Fitting a nanobody to the charged strands and loops of a SpoVG family protein

A surface that mixes charges with hydrophobic side chains poses a chemical problem: a binder must cover the greasy parts while giving any buried polar group a partner to replace water. The site on this SpoVG family protein from an Eisenbacteria bacterium is such a surface, built mainly of strands and loops. All structures here are models, and every verdict on binding is computed from them rather than measured.

The target sequence is: MKITEIRMFLCDDTKLKATLSLTLEDQFVIKGIKVIEGRQGLFLAMPSRRKEDGTYEDICHPVNKETRDYFEQTVLEHYKERREGRGSGNRRPSEDDHSSPAPPA

The starting nanobody is: QVQLVESGGGLVQPGGSLRLSCVDSRSDFDYSDMNWYRQAPGKERELVAALYLEITPNYADSVKGRFTISRDNAKNTVYLQMRDLKPEDTAVYYCNLRPVDYYGPGPWGQGTQVTVSS

Folding the sequences together gives this model.
């Protein structure tokens, strides 16, 4: 299962560092994934809903370690590139290249 | 493997305060959910406070404004600060911490007894 697109919105919060969507196999989109600053570094939080009892339940999630590690590595690498103001080997750009992608309407 | 130890309960008069602690003795896990439950005799466990991603707190209506969930960043300790305690708050209190990427039912500790009576 390949990640074929990441749309990421960076956040200026101590804990919530980004929100994003993943497109899988050019066929399926998962929205509402978050990059969170944890005690031991950054991790992904899956989209979650609040249950009637007030606890939270992930709507979707990887079912094995290999897939979880792949998602995490791919997204966090993309996040770091975005924070450094660069993707395709660019150095830090001028003022006109500071915008973040917005989530689709 | 998570081992959770609750503490800080006791006997208190109505209107009093207690702060409960939950310590994970072996863990530096990141938690997606940090929860406090309570169970009175003959009743089911009920959620009283939750903290999602250390960002979003949620409280049962019966404790809103009186209880506060928090975490000490320097210690692996989750707190429940209880103020203006009432006799109906009498219960065994349990913490439950769900690690990131964990989807099974969490283990339950022994809990800590809170008794509010005059």

Numbering runs sequentially along each chain, not by an antibody scheme. Edits are always in the nanobody, and the residues it touches belong to the target. Each round is compared with the template, the best design so far.

Round 1 changes aspartate 30 to serine in CDR1. The aspartate lies against the target's Gly38 and Phe43 and hydrogen bonds to the Arg39 backbone. The variant is expected to be a much weaker binder and has no reliable pose. Serine, shorter and uncharged, probably cannot hold this loop as a carboxylate does.

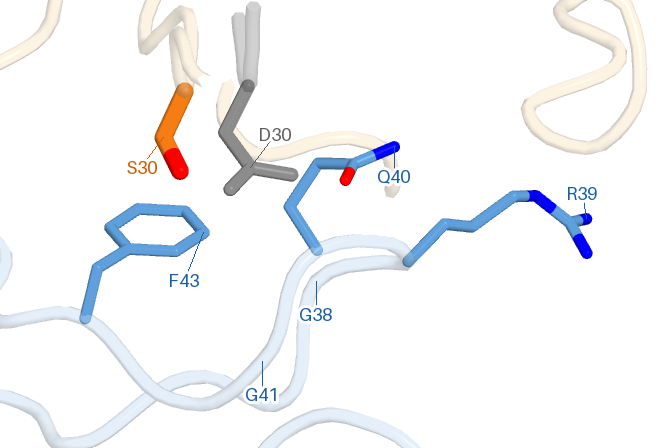
Aspartate 30 to serine near the target's Gly38, Arg39 and Phe43, with the old side chain gray, the new one orange and target residues blue. Only one of the repeated predictions is pictured each time, with dashes for its possible hydrogen bonds; the text counts only contacts that most of the models share.

Round 2 converts arginine 98 to tyrosine in CDR3, where the arginine only grazes the target's Tyr56 and Asp58. Much weaker binding is expected, and the model settles on no convincing arrangement. A positive charge near Asp58 may matter more than such light contact suggests.

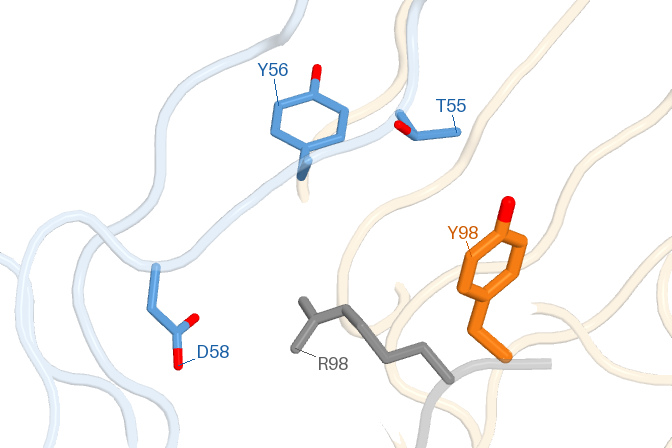
Arginine 98 to tyrosine, with the target's Thr55, Tyr56 and Asp58.

Round 3 combines asparagine 58 to aspartate, aspartate 101 to glycine and tyrosine 103 to glycine. The asparagine hydrogen bonds to the target's Arg50 and Gly54 backbone, the aspartate pairs with Arg68, and the tyrosine touches Asp58 and His61. This design is expected to be a weaker binder. Its pose is uncertain, and no single edit can be blamed.

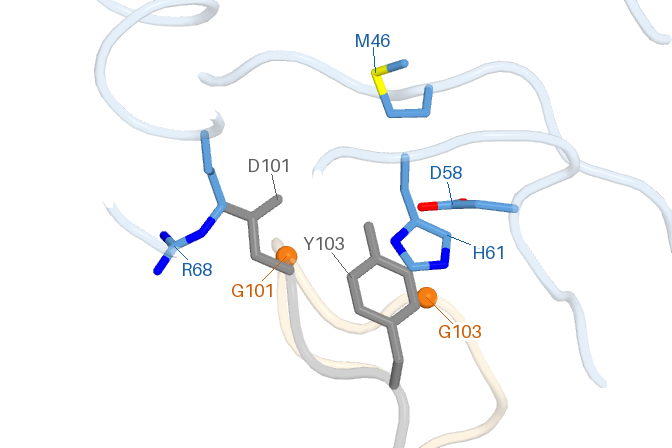
Tyrosine 103 and aspartate 101 to glycine, near the target's Asp58, His61 and Arg68.

Round 4 changes only tyrosine 103 to arginine, replacing a CDR3 residue that hydrogen bonds to the target's Asp58 and rests against His61. The prediction is a much weaker binder. No trustworthy pose emerges, so a nearby acid is apparently not enough to reward arginine in this template.

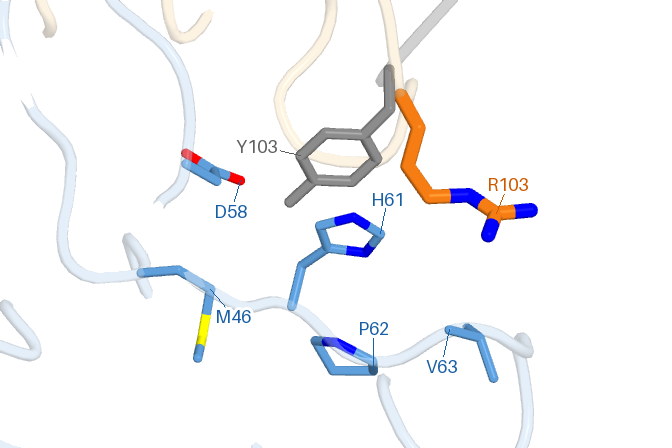
Tyrosine 103 to arginine, with the target's Met46, Asp58 and His61.

Round 5 takes tyrosine 103 to histidine, at the same contact with the target's Asp58 and His61. Weaker binding is expected, without a dependable pose. Histidine retains a ring but may lack the reach for the contacts tyrosine makes in this design.

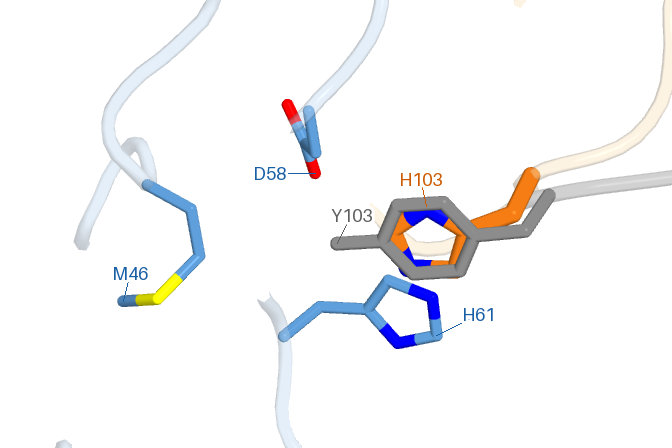
Tyrosine 103 to histidine, beside the target's Asp58 and His61.

Round 6 changes tyrosine 52 to proline in CDR2, where the ring lies against the target's Ser48 and Tyr56. The result is expected to bind far more weakly and cannot be placed with confidence. Proline removes the aromatic surface and may also distort the backbone.

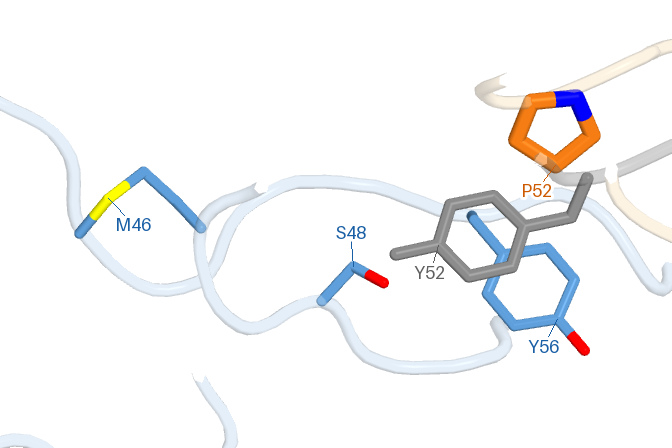
Tyrosine 52 to proline, with the target's Met46, Ser48 and Tyr56.

Round 7 converts aspartate 33 to tyrosine in CDR1. The aspartate scarcely reaches the target's Tyr56. This variant is expected to be a stronger binder and becomes the template. The tyrosine lies against Tyr56, Glu57 and Asp58, hydrogen bonding to Ser48 and to the side chain and backbone of Asp58. It probably fills an underused space while removing a negative charge from an acidic neighborhood.

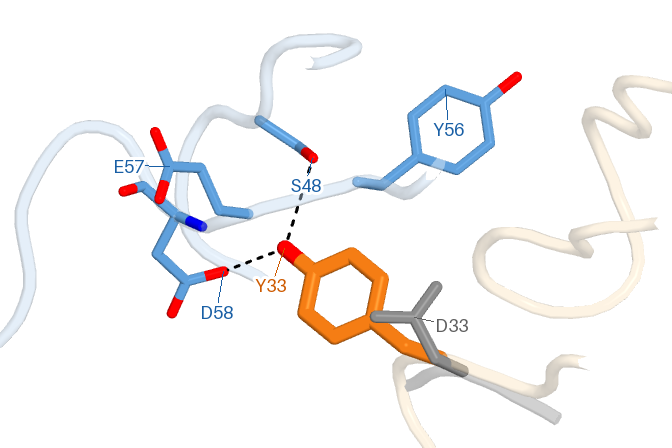
Aspartate 33 to tyrosine, among the target's Ser48, Tyr56, Glu57 and Asp58.

Round 8 applies tyrosine 103 to arginine to the new template, where the tyrosine still contacts the target's Asp58 and His61. A much weaker binder is expected, with no credible pose. The nanobody's new Tyr33 is evidently insufficient to accommodate this edit.

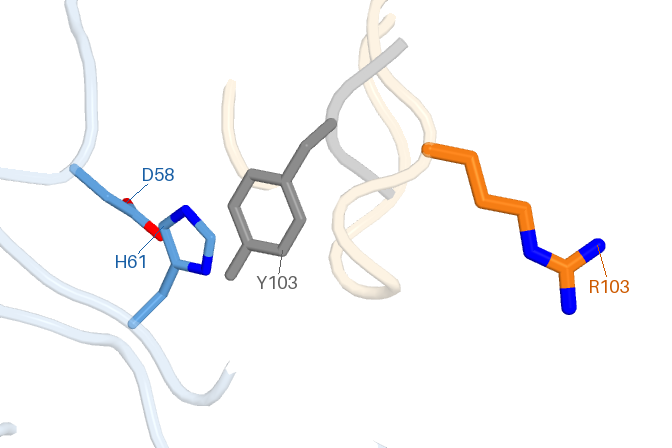
Tyrosine 103 to arginine, overlaid on the template's pose near the target's Asp58 and His61.

Round 9 trims leucine 53 to alanine in CDR2, where the leucine touches the target's Ile36, Phe43 and Ala45. Stronger binding is expected, and the edit is carried forward. Alanine keeps only the Ile36 contact, but the nanobody's Tyr52 now packs against and hydrogen bonds to the target's Lys34. An unfavorable approach between the nanobody's Arg71 and the target's Arg39 also disappears. The smaller side chain may let its neighbors settle better.

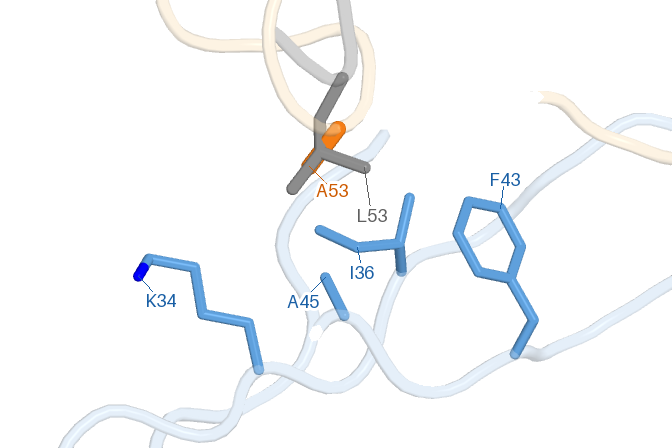
Leucine 53 to alanine, with the target's Lys34, Ile36, Phe43 and Ala45.

Round 10 changes phenylalanine 29 to serine, at a CDR1 position with no persistent target contact. Binding is expected to stay about the same, and the template stands. The serine only brushes the target's Gln40, consistent with a position peripheral to the interface.

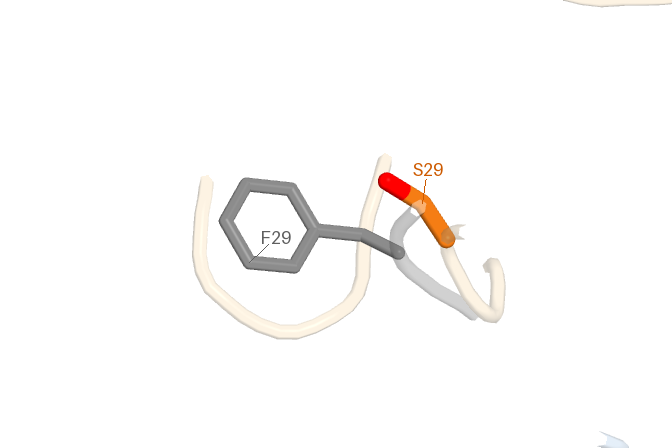
Phenylalanine 29 to serine, with no target residue close enough to draw.

Round 11 converts tyrosine 52 to arginine. The tyrosine now touches the target's Lys34, Ala45, Ser48 and Tyr56, hydrogen bonding to Lys34 and the Met46 backbone. The variant is expected to be a much weaker binder. Arginine touches Tyr56 and bonds to Ser48, while the nanobody's Tyr33 loses its own bond there. A positive charge beside Lys34 probably compounds the loss of the ring.

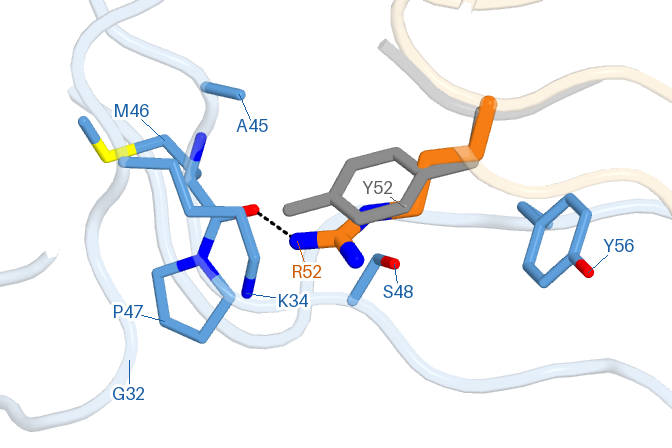
Tyrosine 52 to arginine, near the target's Lys34, Met46, Ser48 and Tyr56.

Round 12 changes proline 57 to threonine in CDR2, where the proline makes a backbone hydrogen bond with the target's Tyr56. Predicted binding is much weaker. Threonine hardly touches Tyr56, and the salt bridge that the template's Arg98 makes with the target's Asp58 is lost. Proline's rigidity may keep this stretch aligned.

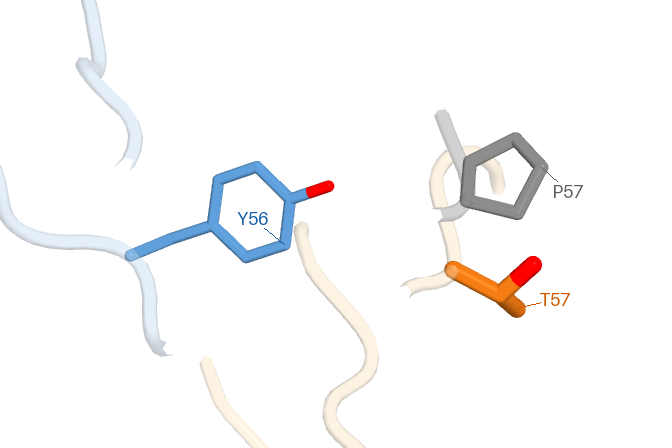
Proline 57 to threonine, beside the target's Tyr56.

Round 13 tests asparagine 58 to aspartate alone. The asparagine lies against the target's Arg50 and Tyr56, hydrogen bonding to Arg50 and the Gly54 backbone. The expectation is a far weaker binder, and no stable placement is found. Although an acid might seem suited to Arg50, aspartate lacks the amide donor that probably serves the Gly54 carbonyl.

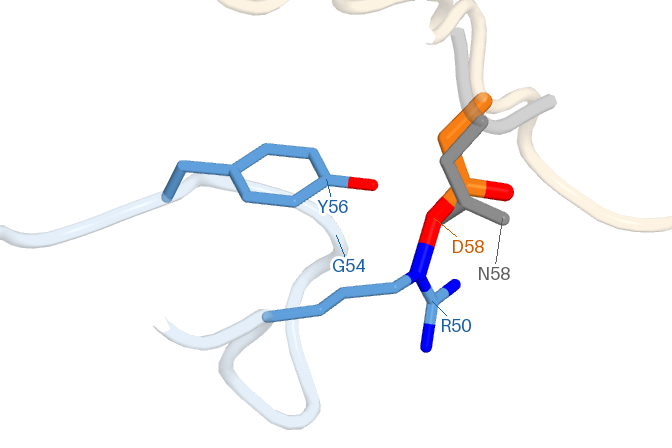
Asparagine 58 to aspartate, with the target's Arg50, Gly54 and Tyr56.

Round 14 combines alanine 50 to proline, isoleucine 55 to asparagine and arginine 98 to histidine. The alanine touches the target's Tyr56, the isoleucine covers Lys15, Leu16 and Lys34, and the arginine pairs with Asp58. Together they are expected to give a much weaker binder, whose pose is unresolved. Backbone strain, lost hydrophobic packing or lost charge could each contribute.

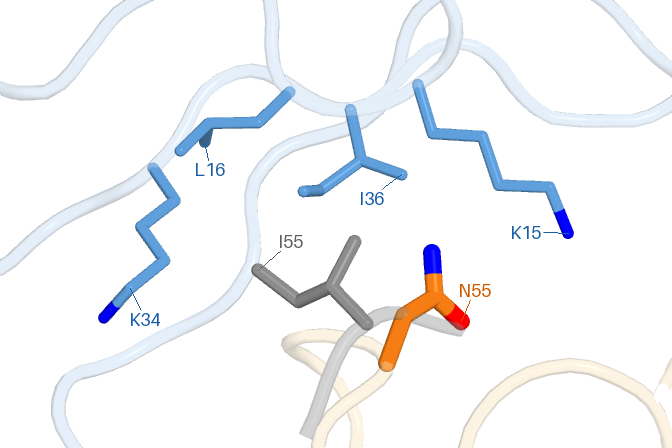
Isoleucine 55 to asparagine, overlaid on the template's pose near the target's Lys15, Leu16 and Lys34.

Round 15 combines phenylalanine 29 to serine, aspartate 101 to asparagine and tyrosine 103 to arginine. The phenylalanine has no lasting contact, the aspartate forms a salt bridge with the target's Arg68, and the tyrosine touches Asp58 and His61. The combination is expected to be a stronger binder and becomes the template. Asn101 still touches Arg68, without the salt bridge, while Ser29 and Arg103 hold no steady contact. In the framework, Arg71 gains a backbone hydrogen bond with the target's Lys15, and Asn73 meets its Gly38. These contacts do not readily explain the gain. Since the serine alone changed little and the arginine alone was unfavorable, the edits may depend on one another.

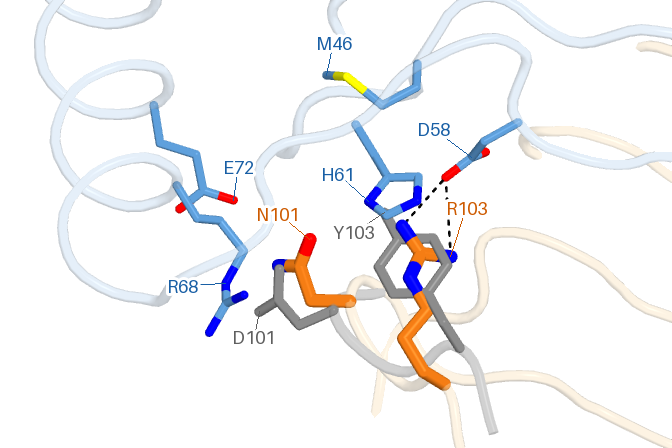
Tyrosine 103 to arginine and aspartate 101 to asparagine, with the target's Asp58, His61 and Arg68.

Round 16 returns tyrosine 33 to aspartate, at the position touching the target's Ser48, Tyr56, Glu57 and Asp58. Much weaker binding is expected. Aspartate merely skims Tyr56, and the nanobody's Tyr52 loses its hold on the target's Lys34. This mirrors round 7 and suggests that the two tyrosines support each other.

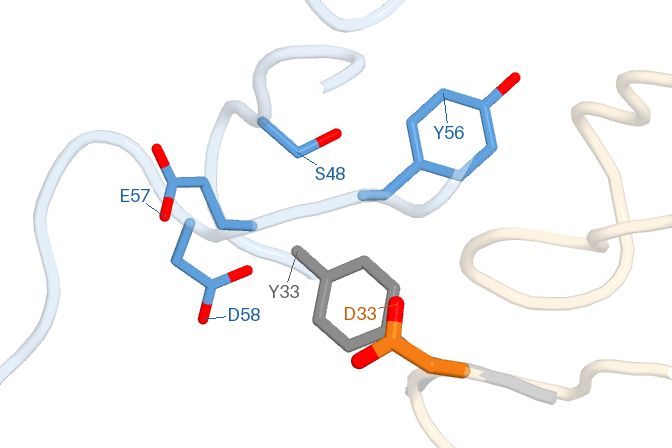
Tyrosine 33 to aspartate, among the target's Ser48, Tyr56, Glu57 and Asp58.

Round 17 changes asparagine 35 to threonine, where the asparagine lightly touches the target's Thr55. The variant is expected to be a far weaker binder. Threonine makes the same faint contact, so the interface offers no explanation; an effect within the nanobody is possible.

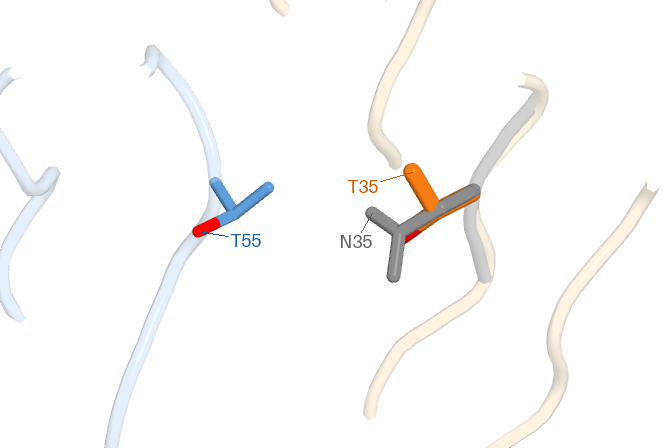
Asparagine 35 to threonine, near the target's Thr55.

Round 18 converts aspartate 30 to leucine. The aspartate now lies against the target's Gly38, Arg39, Gln40 and Phe43, hydrogen bonding to the Arg39 and Gln40 backbone. A much weaker binder is expected, with no reliable pose. Leucine's side chain cannot accept hydrogen bonds, and with the serine result this suggests that the loop favors a carboxylate.

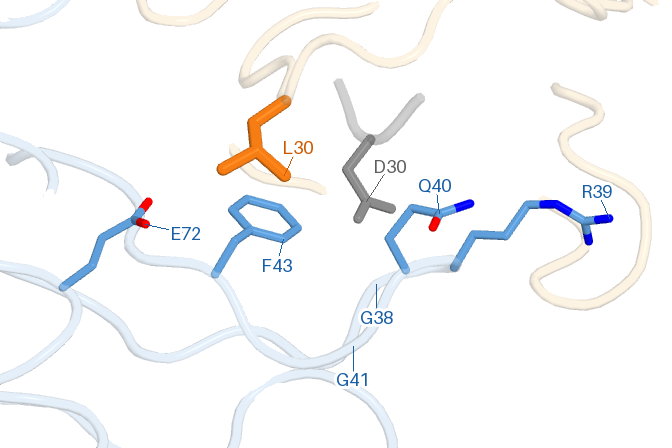
Aspartate 30 to leucine, overlaid on the template's pose near the target's Gly38, Arg39, Gln40 and Phe43.

Round 19 changes tyrosine 52 to histidine, where the tyrosine spans the target's Lys34, Ala45, Met46, Ser48 and Tyr56. Binding is expected to be much weaker. Histidine touches Tyr56 and bonds to Ser48 but misses Lys34 and Met46, and the nanobody's Tyr33 loses its Ser48 bond. The site seems to need tyrosine's full ring and hydroxyl.

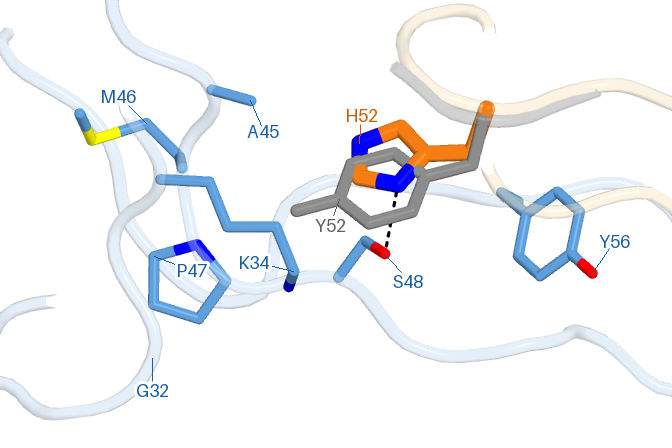
Tyrosine 52 to histidine, with the target's Lys34, Met46, Ser48 and Tyr56.

The best design is the template from round 15, carrying Ser29, Tyr33, Ala53, Asn101 and Arg103. Its interface is modeled with confidence, and it is expected to be a much stronger binder than the start.

Its sequence is: QVQLVESGGGLVQPGGSLRLSCVDSRSDSDYSYMNWYRQAPGKERELVAALYAEITPNYADSVKGRFTISRDNAKNTVYLQMRDLKPEDTAVYYCNLRPVNYRGPGPWGQGTQVTVSS

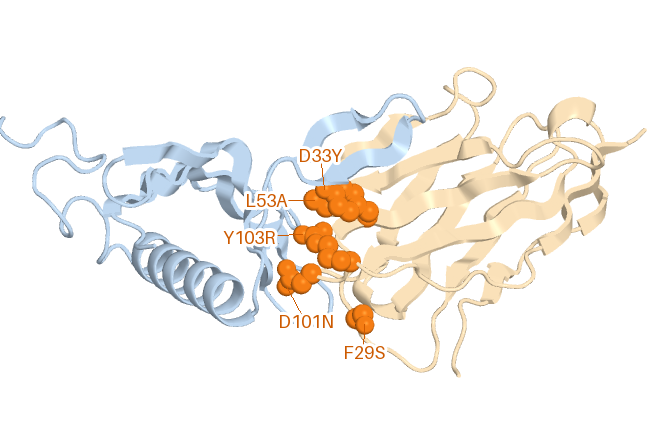
The final complex, with the target pale blue, the nanobody pale orange and side chains that differ from the start as orange spheres.

The predictions favor tyrosines at nanobody positions 33 and 52, combining ring packing with hydrogen bonds across the target's Lys34, Ser48, Tyr56 and Asp58. They favor aspartate at 30 against the backbone of the target's Arg39 and Gln40, a small side chain at 53 beside Ile36, rigid proline at 57, and a neutral amide at 58 between Arg50 and Gly54. The nanobody's Asn35 and Arg98 are best retained despite their sparse contacts. The models disfavor an acid at 33 or 58, a positive charge or smaller ring at 52, and replacing tyrosine 103 on its own, since arginine there is favored only alongside the edits at 29 and 101.